Target, an HPr-rel-A system PqqD family peptide chaperone from Psychrosphaera: MLKFRSNTVTRTHEGHGTYIYNIKLSETLFIPIDVETFFTALSSGVENKSELTEVIVQDLDCSEEHAMLAVDNTLNSLQQRALIES

Starting binder, a nanobody (VHH) of 124 residues: QVQLQESGGGLVQAGGSLRLSCAASGRTDILNIMGWFRQAPGKEREFVAAVMLIGDITYYADSVKGRFTISRDNAKNTVFLQMNSLKPEDTAVYYCAGSNALLFSSSESDYDYWGKGTQVTVSS

A model of the two together, with the target as the first chain:
């Protein structure tokens, strides 16, 4: 299951997006509202990457190849920071 | 692949302005985010600003908020950095960066493509 760890600290700004705080490194990441559904899916948890890919194809109206690459790189970024459960 | 080429660097007096450009070529259809980093002599490369290539969302480092503006021209696959009220501490090599990811990050390890850099020198 792919999901944000329960101790991940976030703050959502309506009409703008969601900030994700890495408390240990005093680092802030930002998910723009254009892909808010990606954030919501990871908050609830998904079985695999293909579920996230389908969401991104719809949100960005892009090719599956584009969406798969975007999902992979985004998950790698979050995993490097231990922000998601693998 | 994606190639990024910066232009617009130079020498300017403190309080002045410069505008940097970054043109993307190649597989530009896979880029989601473009932005700028800078590296002063003897320092690590640091985040400056980024923009989502779909929509209008931007993200700035605190040190440049209110002075720098990032913008884009999607028709030309070009991103601009308007730098106003320049200070000597803004002196650095400015690098254009691109990401296939869906999040803004201040960490250079999250960016997949890099230009060769353009020198900006702000004299006191």
């Amino acid at each position: 299951m792919l999901k944000f760890r329960s101790n991940t600290v976030t703050r959502t700004h309506e009409g703008h997006g969601t900030y994700i705080y890495n408390i240990k490194l005093s680092e802030t990441l930002f998910i723009p509202i254009d892909v808010e559904t990606f954030f919501t899916a990871l908050s609830s948890g998904v079985e695999n990457k293909s579920e996230l890919t389908e969401v991104i194809v719809q949100d960005l109206d892009c090719s599956e190849e584009h969406a798969m690459l975007a999902v992979d790189n985004t998950l790698n970024s979050l995993q490097q920071r231990a922000l998601i459960e693998s | 692949q994606v190639q990024l080429q910066e232009s617009g660097g130079g020498l300017v007096q403190a309080g002045g302005s410069l505008r940097l450009s970054c043109a993307a070529s190649g597989r530009t259809d896979i880029l989601n985010i473009m932005g700028w980093f800078r590296q002063a002599p003897g320092k690590e490369r640091e985040f400056v600003a980024a923009v989502m290539l779909i929509g209008d969302i931007t993200y700035y480092a605190d040190s440049v908020k209110g002075r720098f503006t990032i913008s884009r021209d999607n028709a030309k696959n070009t991103v601009f950095l308007q730098m106003n009220s320049l200070k000597p501490e803004d002196t650095a090599v400015y690098y254009c960066a691109g990401s296939n990811a869906l999040l803004f990050s201040s960490s250079e390890s999250d960016y997949d493509y890099w230009g060769k850099g353009t020198q900006v020198t702000v004299s006191s």

The site on the target has a helical face, with nonpolar F38, I56, L60 and A70 alongside polar H66, N73, T74, S77 and R81. It also takes in the target's strands, bearing H16, Y19 and E27 to P32, and its loop from I33 to V35. The starting nanobody meets the region around target H66 with CDR1, lies against target P32 with CDR2, and spans helices and strand with CDR3.

All structures and outcomes here are computed predictions, with no assay behind them. Numbering is sequential along each chain and follows no antibody scheme. Target residues are labelled as such, and all others belong to the binder.

## Mutant 1: A101G/F104I

Predicted binding after A101G/F104I improves over the starting design. In CDR3, A101 rests against target N73, whereas glycine only grazes target A70, N73 and T74. I104 preserves what phenylalanine provides: a main-chain hydrogen bond with target F30 and packing against target F30 and P32. In CDR2, I57 gains target I33 and Y59 gains target Y19 and T28, although N100 and S105 lose hydrogen bonds. Smaller side chains may let the loops settle better, but this pair does not separate their effects. Both changes are carried forward.

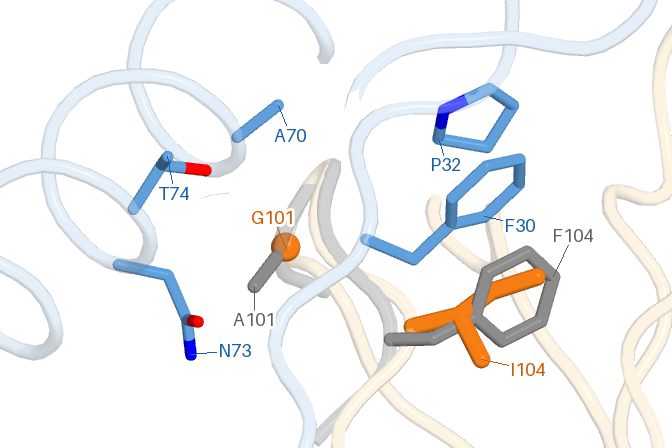
A101G/F104I near target F30, P32 and N73, with old side chains in gray, new ones in orange and target residues in blue. Only one of the repeated predictions is pictured each time, with dashes for its possible hydrogen bonds; a bond that most other predictions lack is treated as absent in the text.

## Mutant 2: N32H

Should N32H be adopted, the target is expected to be held more weakly than by the best design so far. In CDR1, N32 lies against target H66 and hydrogen-bonds to it, while histidine only skims target L60, H66 and A70. Nearby, D29 switches from its backbone to its side chain in bonding to target H66. The larger ring may fit this spot awkwardly, and asparagine stays.

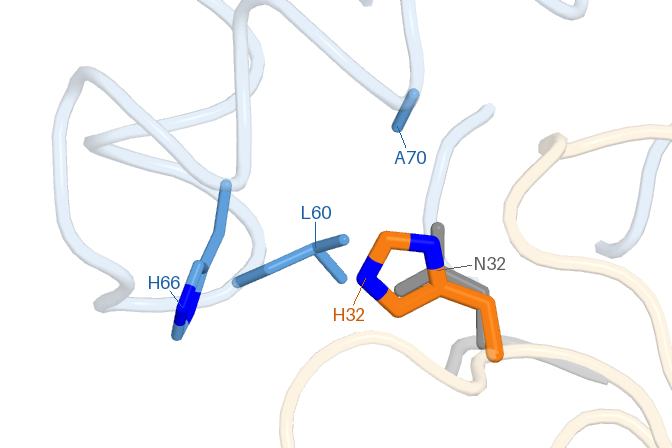
N32H beside target L60, H66 and A70.

## Mutant 3: D110S

For the D110S mutant, the computed affinity holds steady. D110 in CDR3 forms a salt bridge with target R81 and a hydrogen bond to target S77. Serine exchanges these for a hydrogen bond to target R81, while S105 and S107 pick up target E27 and N100 bonds to target N73. These contacts may offset the lost charge pair. With no clear gain, aspartate is retained.

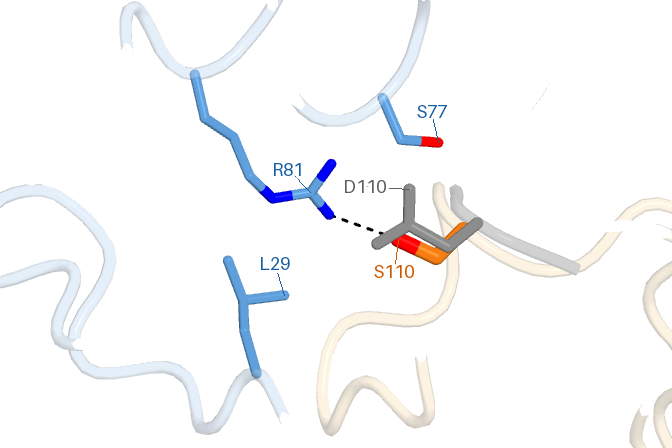
D110S with target L29, S77 and R81.

## Mutant 4: L31Y/L102F

L31Y/L102F is predicted to reduce affinity. L102 in CDR3 occupies a nonpolar pocket formed by target V35, F38, I56 and A70. Phenylalanine keeps the backbone hydrogen bond to target T74 but trades target F38 for target L60. In CDR1, L31 has no lasting contact and tyrosine merely brushes target H66. S106 also loses its hydrogen bonds to the backbone of target T28, which may loosen the hold on the strand. Either change could be responsible, and neither is kept.

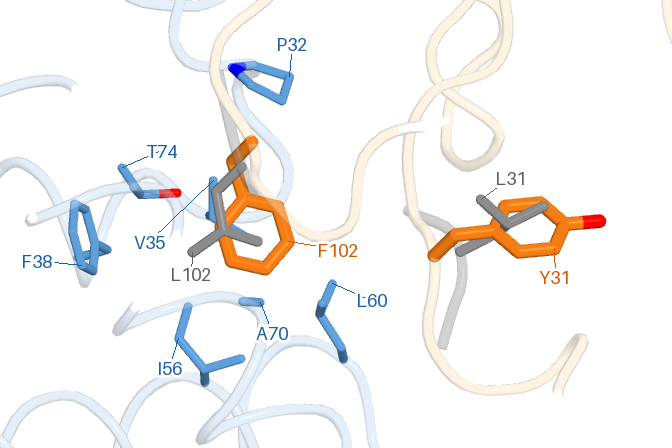
L31Y/L102F, with target V35, F38, I56, L60 and A70 among the residues drawn.

## Mutant 5: L102Y

For the binder carrying L102Y, modelled association is favored over the best design so far. Tyrosine retains leucine's packing against target V35, F38, I56 and A70, as well as the backbone bond to target T74. M52 gains target V35 and L103 gains target L29, while D29, I54 and Y59 give up contacts. Since the pocket partners are unchanged, a plausible inference is that the larger phenol side chain fills the same space more completely. L102Y is carried forward.

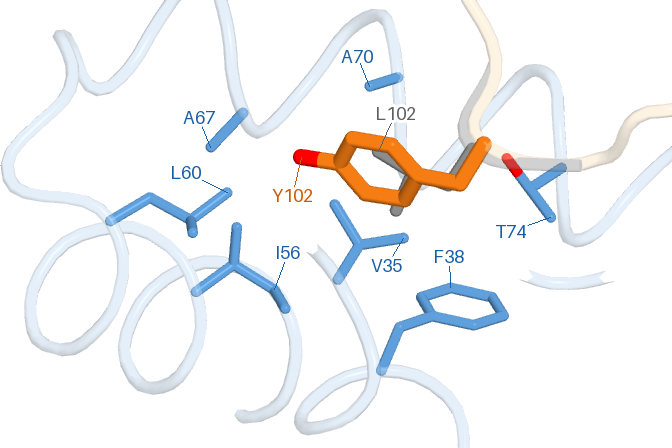
L102Y among target V35, F38, I56, A70 and T74.

## Mutant 6: Y102R/S105M

Against the best design so far, Y102R/S105M is predicted to be much weaker. Before the changes, Y102 fills the pocket and S105 lightly touches target L29 and R81. Afterwards the binder cannot be placed reliably, so its new contacts are unknown. Burying a charged arginine among nonpolar side chains is a likely penalty, though methionine may contribute. The pair is discarded.

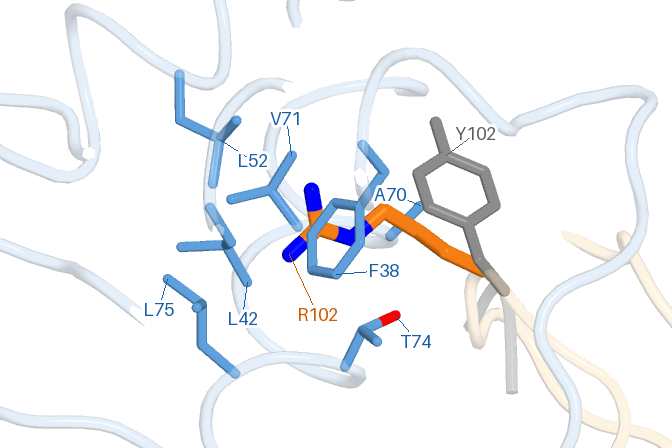
Y102R, laid onto the earlier design's pose, near target F38, A70, V71 and T74.

## Mutant 7: T58D/S107G

Computed binding after T58D/S107G remains comparable. Position 58 in CDR2 only grazes target H16, whether as threonine or aspartate. S107 in CDR3 brushes target E27 and R81, and glycine brushes only the former. Elsewhere, Y59 shifts from target F30 to target T28, and Y102 and S106 add contacts. The two changed positions seem peripheral enough to tolerate these residues, and neither change is adopted.

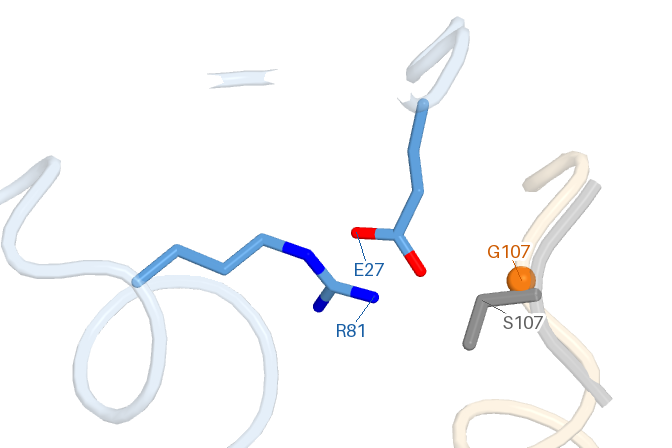
S107G beside target E27 and R81.

## Mutant 8: G101T/I104V

With G101T/I104V, the target is expected to be held far more weakly. Threonine presses on target N73 and T74, which glycine scarcely meets, while valine keeps isoleucine's contacts with target F30 and P32. Despite gains by N100 and L103, packing is lost on target H16, Y19 and L29. A branched residue at 101 may push CDR3 away from the helix, and valine may cover the strand less fully. Both changes are dropped.

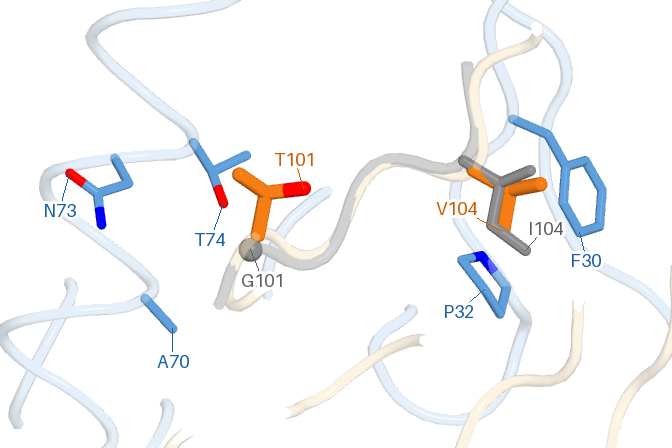
G101T/I104V with target F30, P32, N73 and T74.

## Mutant 9: N32V

For the N32V mutant, predicted affinity is essentially unchanged. Valine gives up asparagine's hydrogen bond and packing with target H66 and finds no steady partner, while D29 takes up both kinds of contact with that histidine. The N32 bond thus appears replaceable, suggesting that N32H suffers from the ring itself more than from the missing bond. N32 remains.

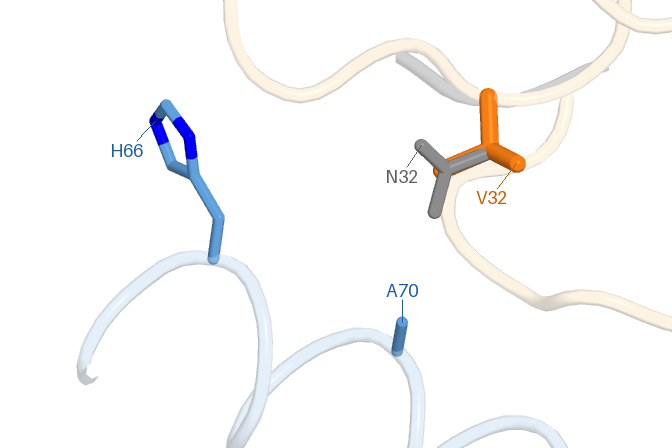
N32V near target H66 and A70.

## Mutant 10: Y102F

Y102F is modelled as affinity-reducing. Phenylalanine touches the same pocket residues as tyrosine, keeps the backbone bond and adds packing on target T74. M52 moves from target V35 to target L60, and D29 and I54 regain contacts. The change isolates the tyrosine hydroxyl as useful, but no hydrogen bond is seen for that group, so the contacts do not explain its advantage. Tyrosine is kept.

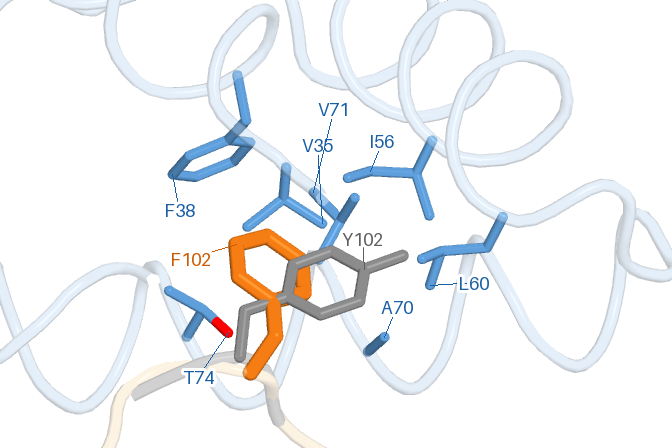
Y102F among target V35, F38, I56, A70 and T74.

## Mutant 11: D110K

Predicted binding after D110K deteriorates sharply. Aspartate pairs with target S77 and R81, whereas the lysine mutant yields no trustworthy arrangement of the complex. Because neutral serine is tolerated here, losing the salt bridge is an insufficient explanation. Repulsion between the long, positive lysine and target R81 is more likely. D110 stays.

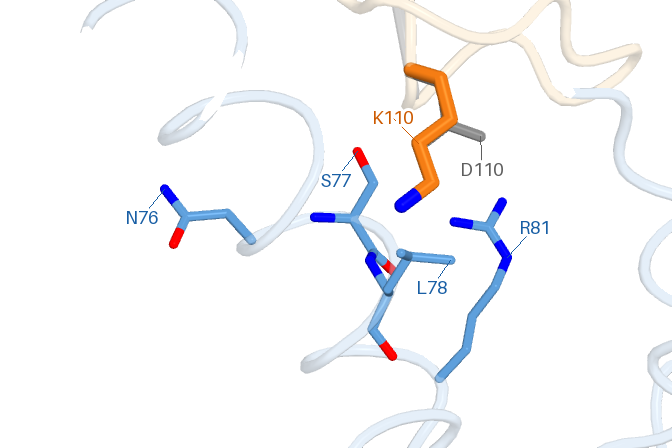
D110K, superposed on the earlier design's pose, beside target S77, L78 and R81.

## Mutant 12: G101A

With G101A, computed association is disfavored relative to the best design so far. The restored methyl group lies against target N73 and T74, where glycine makes only glancing contact. N100 gains a hydrogen bond to target N73, but D112 loses its own. This reversion shows that glycine helps in its own right and, like the threonine mutant, suggests that there is little room against the helix. Glycine is retained.

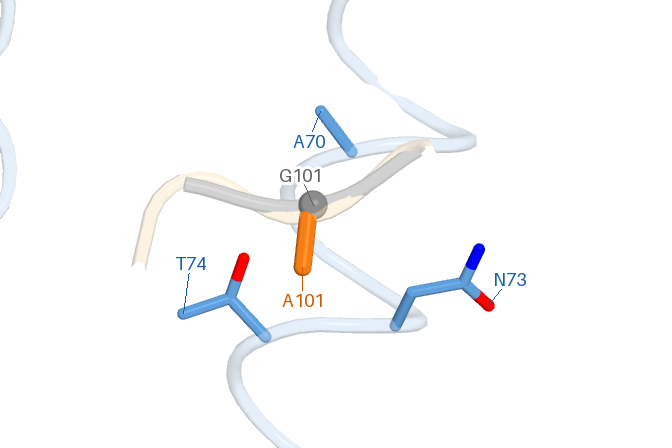
G101A against target A70, N73 and T74.

## Mutant 13: N100T/I104F

Relative to the best design so far, N100T/I104F gives weaker predicted binding. Position 100 in CDR3 only skims the helix around target A70 and N73 with either residue. Phenylalanine reproduces isoleucine's contacts with target F30 and P32, yet Y59 loses target Y19 and F30. The ring may crowd CDR2 away from the strands, although an effect of N100T cannot be excluded. Neither change is kept.

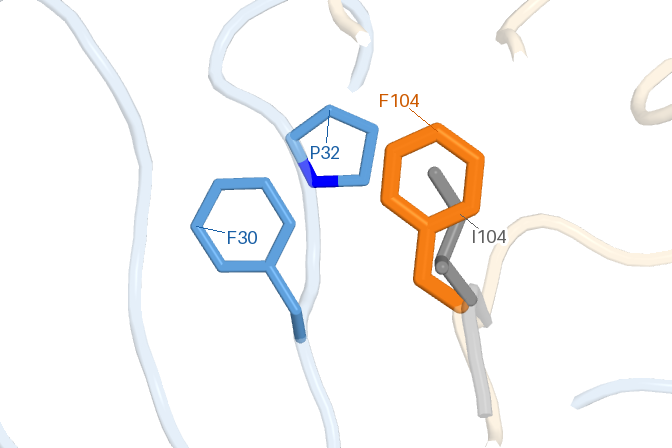
I104F over target F30 and P32.

## Mutant 14: G55F

Modelled binding after G55F deteriorates greatly. G55 in CDR2 hardly meets target D34, and phenylalanine lies against it. S106 gains bonds to target T28, but M52, I57 and Y59 lose packing on target V35, H16 and F30, respectively. A nonpolar ring is a poor partner for a carboxylate, and the loop may also depend on glycine's backbone freedom. G55 stays.

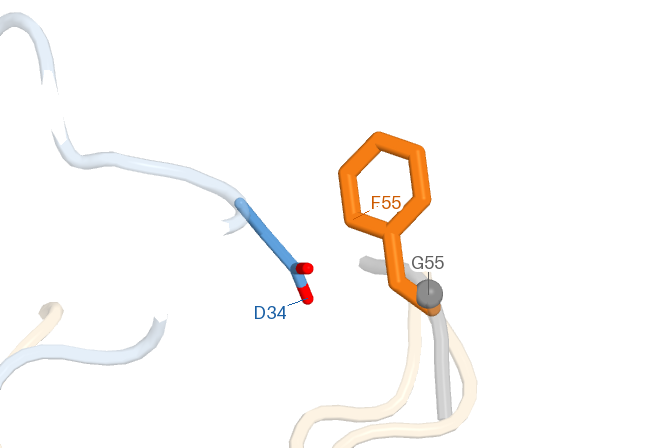
G55F next to target D34.

## Mutant 15: I57L/I104L

Should I57L/I104L be adopted, the predicted hold on the target is much weaker. L57 in CDR2 keeps target H16, P32 and I33 but loses target F30, while L104 retains isoleucine's partners. Y59 again parts from target Y19 and F30. Leucine and isoleucine share size and hydrophobicity, so branching probably matters at one or both positions. The pair is set aside.

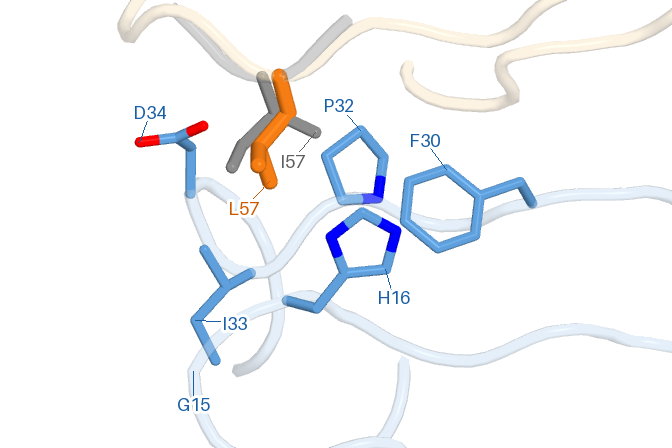
I57L with target H16, F30, P32 and I33.

## Mutant 16: I54L/I57T

For the I54L/I57T mutant, computed affinity improves. Position 54 in CDR2 stays in light contact with target D34, V35 and L60, and now brushes target H66 too. T57 loses target I33 but preserves packing on target H16, F30 and P32 and adds a hydrogen bond to target D34. The T58 backbone also bonds to target H16. Threonine, branched like isoleucine but bearing a hydroxyl, plausibly suits this partly polar surface, though its share is not isolated. Both changes are carried forward.

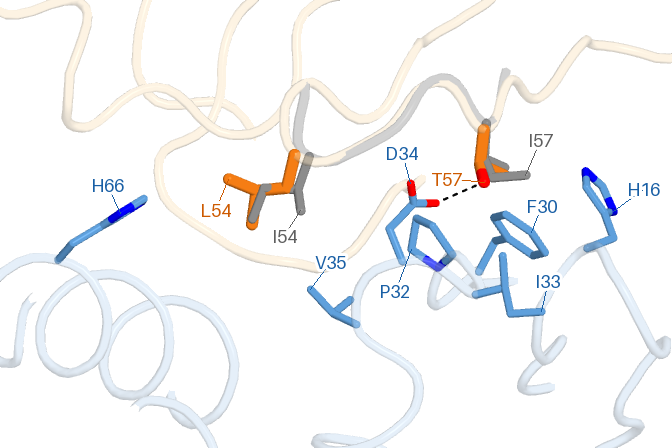
I54L/I57T near target H16, F30, P32, D34 and H66.

## Mutant 17: T57G/S107K

T57G/S107K is predicted to reduce affinity strongly. Glycine bonds to target D34 through its backbone but forfeits threonine's packing on target H16, F30 and P32, and T58 loses its bond to target H16. Lysine lies against target E27, which serine only grazes. The uncovered strand surface is the likelier cause, although the two changes are not separated. Neither is adopted.

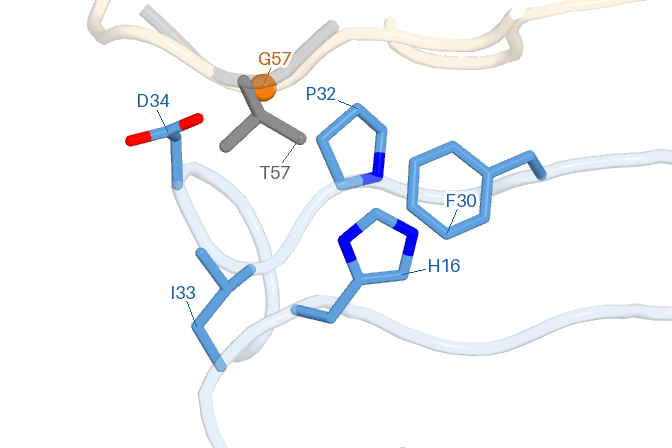
T57G with target H16, F30, P32 and D34.

## The resulting design

The best design overall is mutant 16, which carries I54L/I57T/G101 in place of the starting I54, I57 and A101, together with L102Y/F104I. It is predicted to bind far better than the start, and its interface is modelled with confidence.

Final sequence: QVQLQESGGGLVQAGGSLRLSCAASGRTDILNIMGWFRQAPGKEREFVAAVMLLGDTTYYADSVKGRFTISRDNAKNTVFLQMNSLKPEDTAVYYCAGSNGYLISSSESDYDYWGKGTQVTVSS

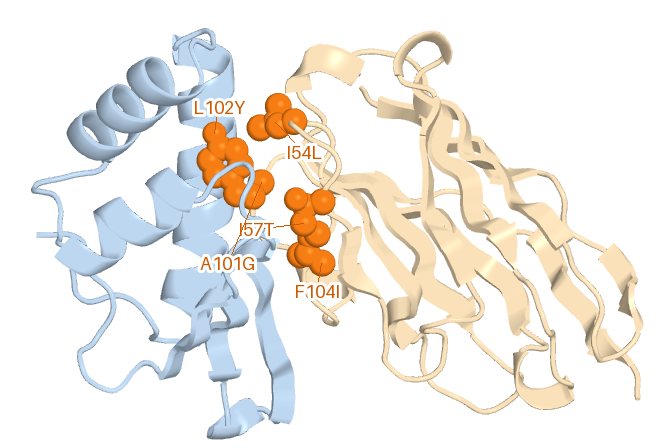
The whole final complex, with the target in pale blue, the binder in pale orange and side chains that differ from the start as orange spheres.

The predictions favor an interface centred on CDR3. Tyrosine is preferred at 102, in the pocket of target V35, F38, I56 and A70, with glycine at 101 beside the helix. L103 covers target L29, T74 and L78, and isoleucine at 104 lies on target F30 and P32 while its backbone pairs with the strand. D110 and D112 supply polar links to target R81 and N73, though serine serves comparably at 110.

In CDR2, the favored design keeps glycine at 55 and a β-branched residue at 57, where threonine also reaches target D34. M52 and Y59 extend the packing over the target's loop and strands. The preferences at 57 and 104 are less certain because they rest on paired changes. CDR1 meets target H66 and L69, and accepts asparagine or valine at 32.

The predictions argue against alanine at 101, a bulky ring at 55, histidine at 32, and positive charge at 110 or, probably, 102. They favor side chains that fit the available space and preserve their neighbors' packing around target F30.